A minibinder for a winged helix family transcriptional regulator from Enterobacterales

Target sequence: MSYGGYMDNKLHGFLIGSDIQVDINNKRLIRVSSGNSDKILNFSAVVLKDIVMKLLIYILTNARDDVVSKEEILKNVWDDNNLSSSNQRLWQVVNELKEKLSLIGISPDFIVNQRGKGYKVNHSYITPLYYKESNYV

Starting binder sequence: ESEFGFDYVSKSFTDDELIEILKVMLKKSKNEKIRKVIKELIKAAKKNDNKEIIRLFLKLFILLFSQ

This is the structural model for those sequences.
């Protein structure tokens, strides 16, 4: 299969399910859902630290179909960004990420730690969102 | 320790409250793509179509926040 491979669009975020948006630029998760009645809507958001968002982006991008190893995560999220890395630091940021996901209503089972192998998302409904460059008229 | 909600917010709105907010946003917006989605949102909110409102708000957030 041959894709053109190059979209002019920049990755903006992700849609998780039908109601949760990952907003990369503002480092937050946003949920829009029905409230207690059909005439009420609930809006919620949680802010992520830069490193927590970088980890989330990496996992949503690379761990949907495959397990990503701890070494891959440390390299791509920390080392390639000139940050000091360690397994302890990774563990702390993964736990913080899981806490923030839980606040917005995403199950702890969303990120699966496969012992001895790394991390995977329990994926079904992750859609990358791209900012489309518009043609000016 | 510092988990007292400054990084988490949740707020509910009635459809009527949303319509009033959307009218203000429409008046201020100069972006035609954003204006189109806001008009669709007002229409959906008048119908109390929560599924459509949710879809359109997520679309609106892409336009507003992906600068």
């Amino acid at each position: 299969m041959s894709y053109g491979g190059y979209m002019d669009n920049k990755l903006h975020g992700f849609l998780i399910g039908s109601d949760i948006q990952v907003d990369i630029n503002n480092k937050r998760l946003i949920r829009v859902s029905s409230g207690n009645s059909d005439k009420i809507l609930n809006f919620s958001a949680v802010v992520l630290k830069d490193i927590v968002m970088k980890l989330l982006i990496y996992i949503l991008t690379n761990a949907r179909d495959d397990v990503v190893s701890k070494e891959e995560i440390l390299k791509n999220v920390w080392d390639d960004n000139n940050l000091s890395s360690s397994n302890q630091r990774l563990w702390q940021v993964v736990n913080e990420l899981k806490e923030k996901l839980s606040l917005i209503g995403i199950s702890p089972d969303f990120i699966v730690n496969q012992r001895g192998k790394g991390y995977k998302v329990n994926h079904s409904y992750i859609t990358p969102l791209y900012y489309k460059e518009s043609n000016y008229v | 320790e510092s988990e007292f909600g400054f990084d988490y917010v949740s707020k509910s709105f009635t459809d009527d409250e949303l319509i009033e907010i959307l009218k203000v946003m429409l008046k201020k917006s100069k972006n035609e793509k954003i204006r189109k989605v806001i008009k669709e949102l007002i229409k959906a909110a008048k119908k109390n179509d929560n599924k459509e409102i949710i879809r359109l708000f997520l679309k609106l957030f892409i336009l507003l926040f992906s600068q």

The site centres on a strand of the regulator running from Ile40 to Val47. In the starting design, the binder's strand and its flanking residues lie alongside it, making backbone hydrogen bonds with target Lys39, Leu41, Phe43, Ala45 and Val47. The binder's third helix covers a nonpolar patch formed by target Ile30, Val32, Leu41 and Phe43, and reaches toward target His12. None of the binders described here has been made or assayed, so structures and outcomes alike are computed. Each variant is built on the best design so far and compared with it.

1. Val9Tyr alters a binder strand residue whose only contact is a backbone hydrogen bond with target Ala45. The swap is predicted to be neutral and is not kept. Tyrosine makes the same bond and adds nothing, which fits a contact that does not involve the side chain.

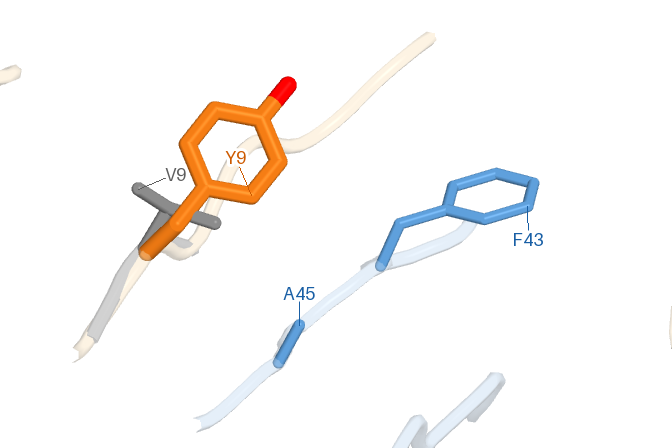
Val9Tyr beside target Phe43 and Ala45, with the old side chain in gray, the new one in orange and target residues in blue. The close-ups each come from a single predicted structure, whose polar contacts are dashed; some don't hold up in repeat predictions, and the text doesn't count them.

2. Ser12Thr adds a methyl group to a strand serine that hydrogen-bonds to target Asn42. The variant is a much poorer predicted binder. Threonine touches Asn42 without bonding to it, and binder Ser66 leaves target His12. The branched side chain may hold its hydroxyl at a less useful angle.

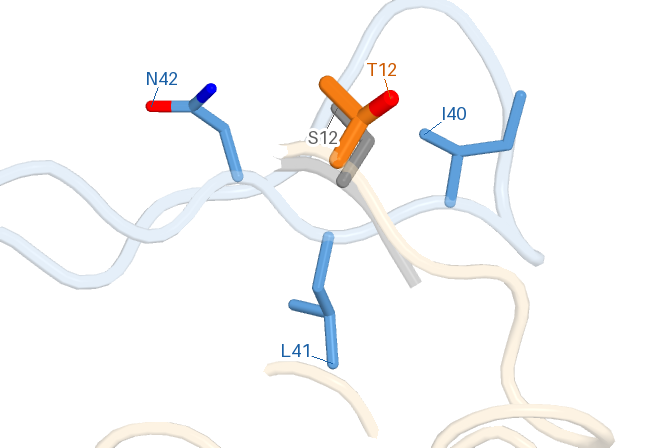
Ser12Thr with target Ile40, Leu41 and Asn42.

3. Ile54Leu and Leu58Val both fall in the third helix. Ile54 rests against target Asp19, Val32, Ser33 and Leu41, while Leu58 touches Asp19 and has a backbone hydrogen bond to target Gln21. Together the swaps are predicted to destabilize the complex greatly. Leu54 retains only Val32 and Ser33, Val58 meets target Leu15 instead of the former partners, and binder Asp15 loses target Lys39. Both side chains remain nonpolar, so shape is the likely problem, though neither swap can be singled out.

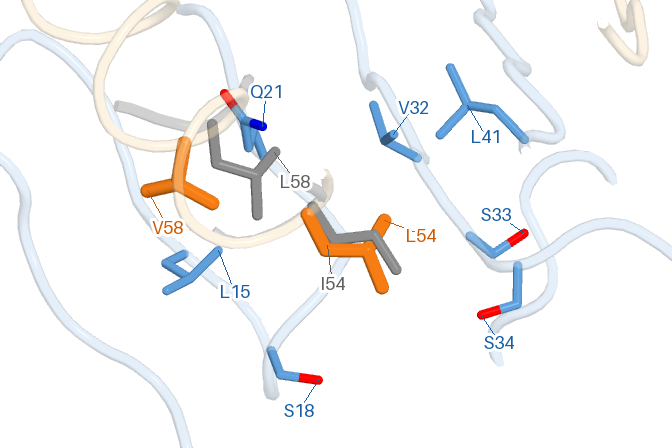
Ile54Leu and Leu58Val among target Leu15, Ser18, Gln21, Val32, Ser33, Ser34 and Leu41.

4. Tyr8Glu and Phe57Leu replace a strand ring lying on target Ser44, Val46 and Leu103 and a helix ring lying on target Val32 and Phe43. By the model, this variant is far less likely to bind. Glu8 still reaches Val46 and Leu103, but Leu57 only grazes Val32, and binder Leu18 comes away from target Leu41 and Phe43. A charge beside nonpolar residues and a less well filled patch could each contribute.

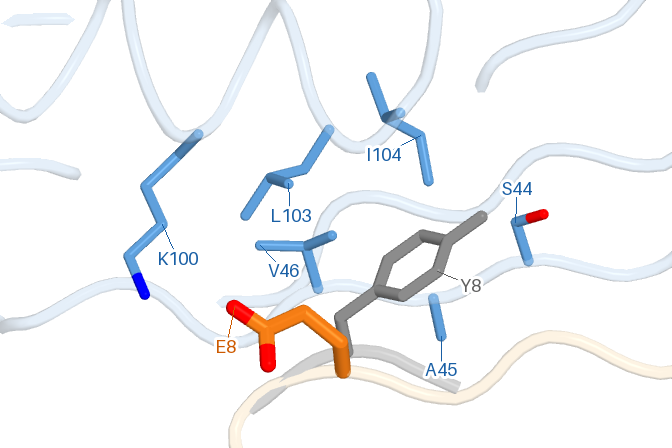
Tyr8Glu with target Ser44, Val46, Lys100, Leu103 and Ile104.

5. Phe65Tyr adds a hydroxyl at the end of the third helix, where Phe65 lies against target Arg28 and Ile30 and makes a backbone hydrogen bond to target Asn25. The swap is predicted to be strongly deleterious. The binder can no longer be placed reliably, so its new contacts are unknown. Possibly the ring's niche offers neither room nor a partner for a hydroxyl.

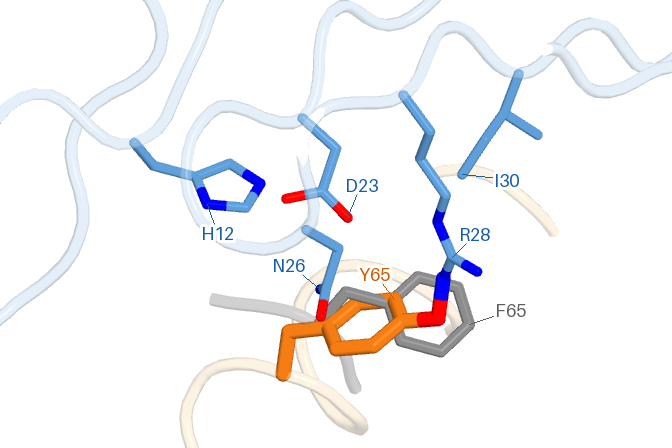
Phe65Tyr with target His12, Asp23, Asn26, Arg28 and Ile30.

6. Ser66Phe enlarges a residue in the binder's tail that touches target His12 and Tyr131. A much weaker binder is expected. Phenylalanine meets the same residues, while distant binder Asn50 loses its hydrogen bond to the backbone of target Ile40. These contacts do not readily explain so large a penalty.

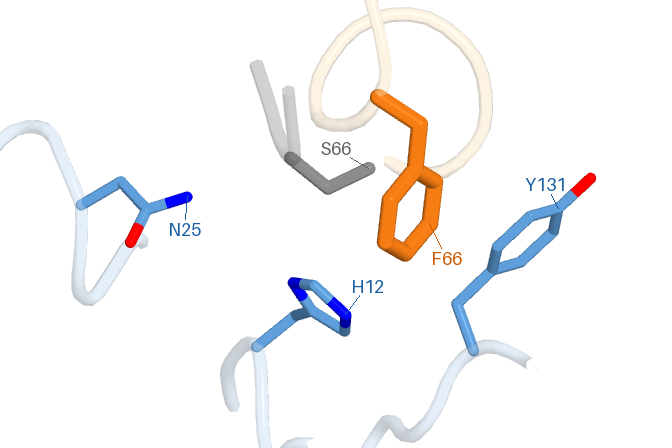
Ser66Phe near target His12, Asn25 and Tyr131.

7. Tyr8Phe removes the hydroxyl from the ring on target Ser44, Val46 and Leu103, and Phe61Leu shrinks a third-helix residue seated on target Ile30 and Phe43. The pair gives a far poorer predicted binder, with no dependable arrangement of the complex. Either the hydroxyl or the broad ring at position 61 may be needed, but this variant cannot tell which.

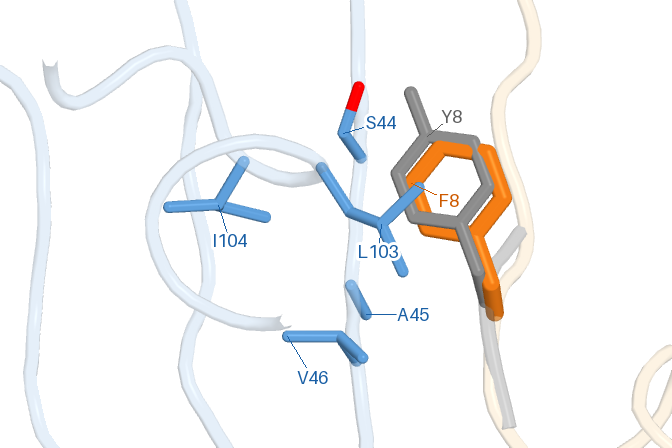
Tyr8Phe with target Ser44, Ala45, Val46, Leu103 and Ile104.

8. Ser12Phe and Phe13Trp enlarge neighbouring strand residues. Ser12 bonds to target Asn42, while Phe13 pairs with the backbone of target Leu41 and leans on target Phe43. The swaps are predicted to destabilize the complex severely, and the binder's position becomes too uncertain to assign contacts. Loss of the serine hydroxyl and crowding along the paired strands are both plausible causes.

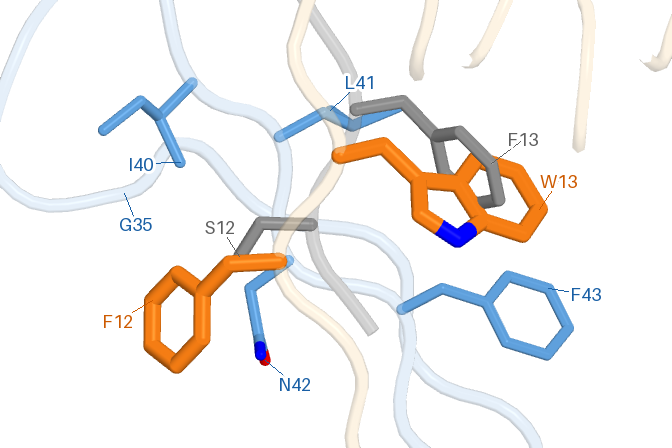
Ser12Phe and Phe13Trp beside target Ile40, Leu41, Asn42 and Phe43.

9. Asp15Tyr and Ile62Val affect opposite ends of the interface. Asp15, in the first helix, touches target Lys39 and pairs with its backbone, while Ile62, in the third, contacts target His12 and Leu129. This variant is a much better predicted binder and replaces the starting design as the best design so far. Tyr15 keeps the Lys39 contacts and extends over target Ile40 and Leu41, whereas Val62 touches only His12. Binder Phe57 gains target Leu41 and binder Leu58 gains target Val32, although binder Asn50 retains only its bond to target Ser34. Wider nonpolar coverage is a likely reason, but the share of each swap is unknown.

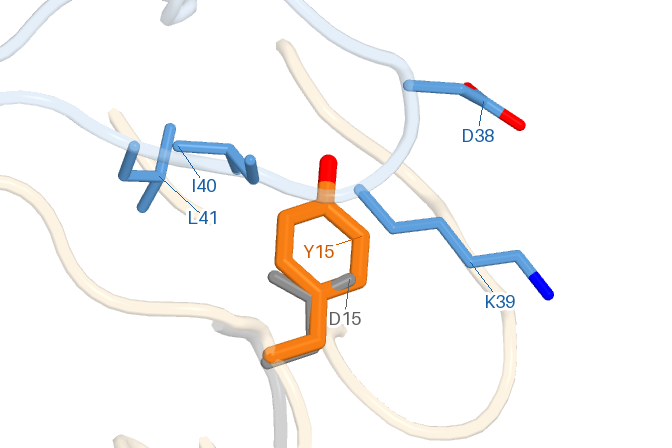
Asp15Tyr with target Asp38, Lys39, Ile40 and Leu41.

10. Asn50Glu places a charge on the third-helix residue that hydrogen-bonds to target Ser34. It is predicted to be highly deleterious. Glutamate keeps that bond and also rests against Ser34, so the local contacts do not explain the result. Elsewhere, binder Asp7, Ser10 and Leu18 lose contacts with target Val47, Asn42 and Leu41, respectively, suggesting a shift in how the binder sits.

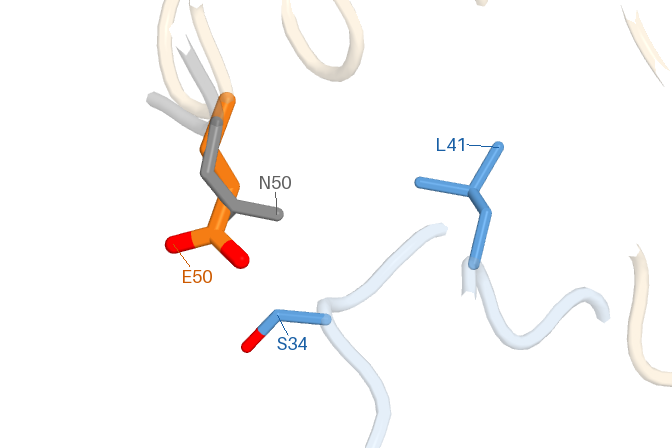
Asn50Glu near target Ser34 and Leu41.

11. Ser12Thr is now combined with Asn48Gly. The serine bonds to target Asn42, and Asn48, in a binder loop, touches target Lys39. The variant is expected to be a weaker binder. Here Thr12 preserves the Asn42 bond and reaches target Ile40, while Gly48 has no lasting contact. Binder Asn50 also loses target Ser34, and binder Ile54 loses target Leu41. A more flexible loop may loosen the third helix, though threonine could carry a cost of its own.

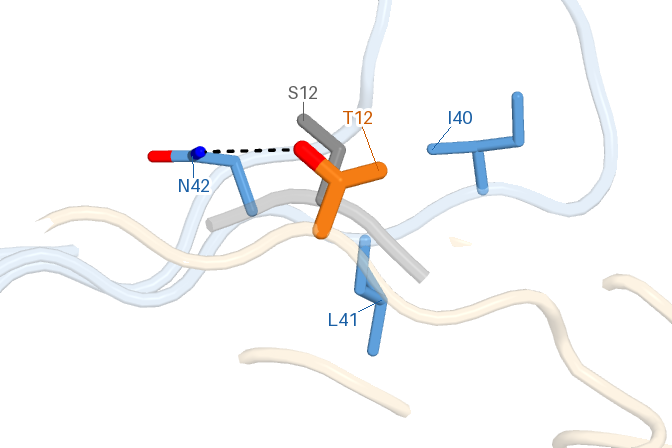
Ser12Thr beside target Ile40, Leu41 and Asn42.

12. Ser10Glu and Phe13Met change a strand serine bonded to target Asn42 and the residue that pairs with target Leu41 and leans on target Phe43. The model makes this variant much less likely to bind. Glu10 touches target Ser44 but lacks the Asn42 bond. Met13 keeps the backbone pairing, yet both it and binder Leu18 lose Phe43. Either swap could be responsible, and backbone pairing alone appears insufficient.

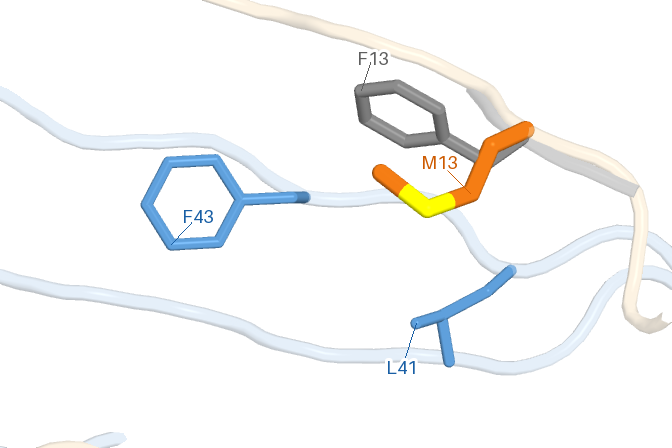
Phe13Met with target Leu41 and Phe43.

13. Val9Tyr returns, this time alongside Tyr15 and Val62, with the valine again making only its backbone bond to target Ala45. The swap is predicted to be beneficial and is carried forward. Tyr9 keeps the bond and now also lies against Ala45, while binder Tyr8 gives up target Val46. The earlier swaps may position the strand so that the ring covers useful surface. Touching Ala45 is no guarantee, however, since valine does so in several poorer variants.

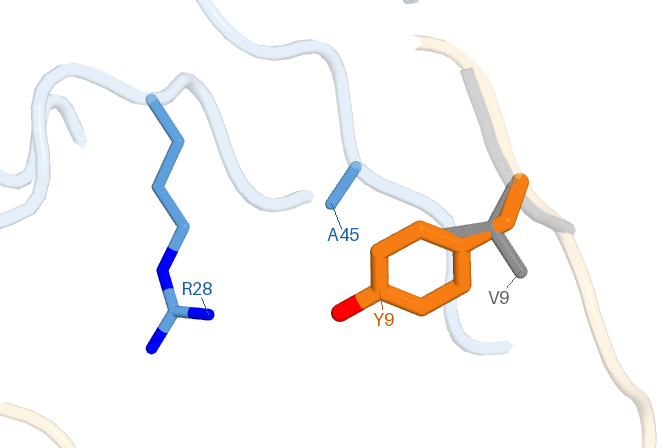
Val9Tyr near target Arg28 and Ala45.

14. Ser10Asn and Ser12Thr replace both serines that bond to target Asn42, of which Ser10 also touches target Ser44. The result is a much poorer predicted binder. Asn10 preserves its position's contacts, but Thr12 trades the Asn42 bond for contact with target Ile40. Binder Tyr8, Ile54 and Phe65 lose contacts too. The resemblance to variant 2 points toward threonine without clearing asparagine.

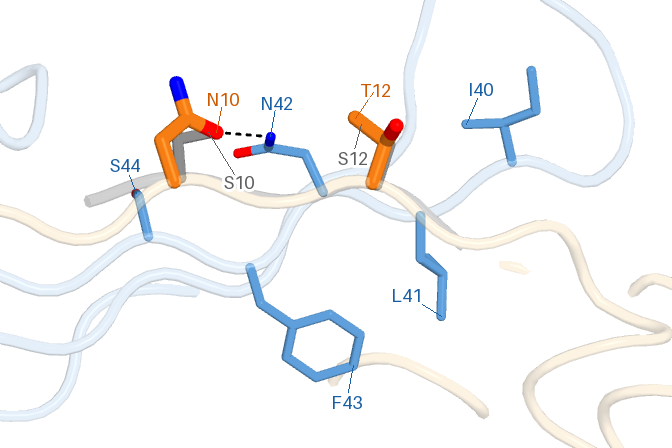
Ser10Asn and Ser12Thr along target Ile40 to Ser44.

15. Glu20Lys reverses the charge of a first-helix residue that has no persistent contact with the target. Predicted binding is essentially unchanged, and the swap is not adopted. Lysine likewise stays clear of the target, which probably explains the tolerance.

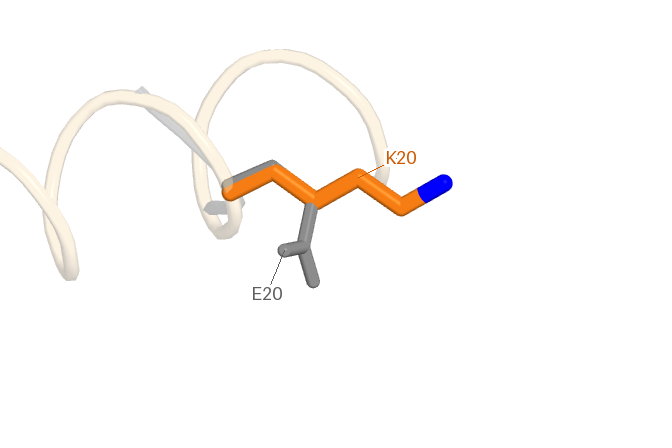
Glu20Lys, with no target residue near enough to be drawn.

16. Glu3Asp shortens a loop residue that forms a salt bridge with target Lys49. It comes with Leu58Ile, where leucine touches target Asp19 and Val32 and has a backbone hydrogen bond to target Gln21. The combination is predicted to destabilize the complex greatly. Asp3 loses the bridge, and Ile58 keeps Asp19 and Val32 and adds target Leu15 but drops the Gln21 bond. Binder Val62 leaves target His12, and binder Phe65 loses its bond to target Asn25. Val58 in variant 3 also exchanges Gln21 for Leu15, so branching near the backbone may displace the helix, although the lost salt bridge could matter as much.

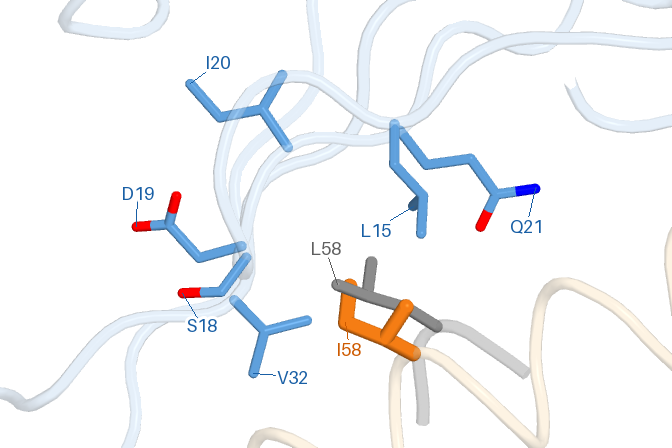
Leu58Ile among target Leu15, Ser18, Asp19, Ile20, Gln21 and Val32.

17. Lys11Val changes a strand residue that pairs with the backbone of target Phe43. It is predicted to be neutral, and lysine is retained. Valine maintains the pairing and adds a backbone hydrogen bond to target Asn42 with no evident gain. This position seems to contribute mainly through its main chain.

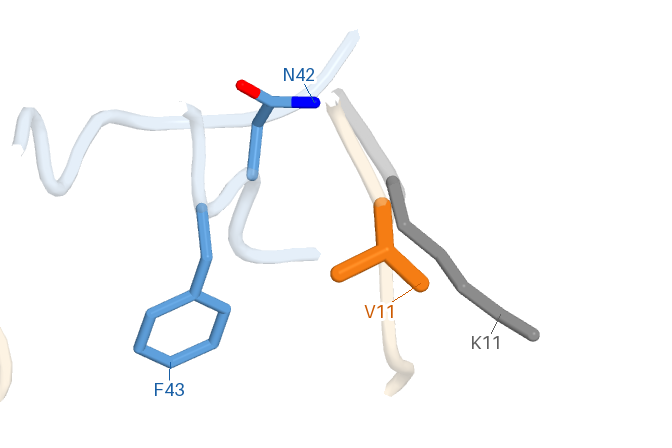
Lys11Val beside target Asn42 and Phe43.

The best design overall is variant 13, which carries Val9Tyr, Asp15Tyr and Ile62Val. It is a far better predicted binder than the starting design, and its interface is modelled with confidence.

Final binder sequence: ESEFGFDYYSKSFTYDELIEILKVMLKKSKNEKIRKVIKELIKAAKKNDNKEIIRLFLKLFVLLFSQ

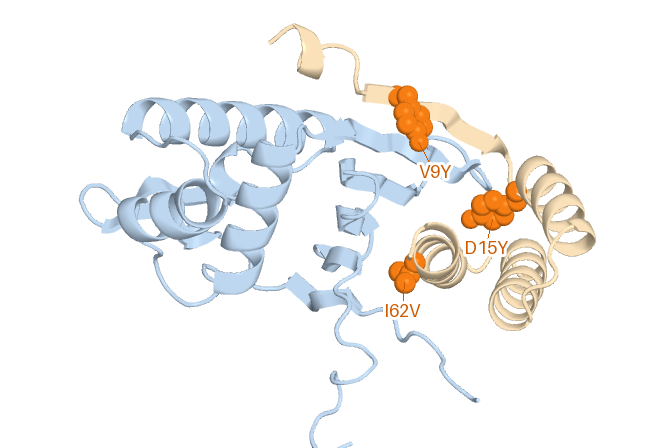
The final complex, with the target in pale blue, the binder in pale orange and the side chains changed from the start as orange spheres.

The predictions favor a binder that pairs a strand with target residues 39 to 47 and covers the adjoining nonpolar patch with closely fitted side chains. On the strand, they favor small hydroxyl groups at binder Ser10 and Ser12 for target Asn42, with the clearest evidence for Ser12. They also favor rings at binder Tyr8 and Phe13, facing target Leu103 and Phe43. Binder Tyr15, over target Lys39 and Ile40, is favored together with Val62, and Tyr9 helps once that pair is present. Binder positions 11 and 20 tolerate the swaps tried.

On the third helix, the favored arrangement has binder Ile54 and Leu58 against target Asp19 and Val32, and binder Phe57, Phe61 and Phe65 across the surface from target Phe43 to Ile30. At the rim, binder Glu3 and Asp7 form salt bridges with target Lys49 and Lys100. The predictions argue most directly against threonine at binder position 12, glutamate at 50, tyrosine at 65 and phenylalanine at 66. More tentatively, because the evidence comes from paired swaps, they discourage replacing the interface phenylalanines, changing the branching at 54 or 58, shortening Glu3 or placing glycine at 48. On this target, even a chemically conservative swap can carry a large predicted cost.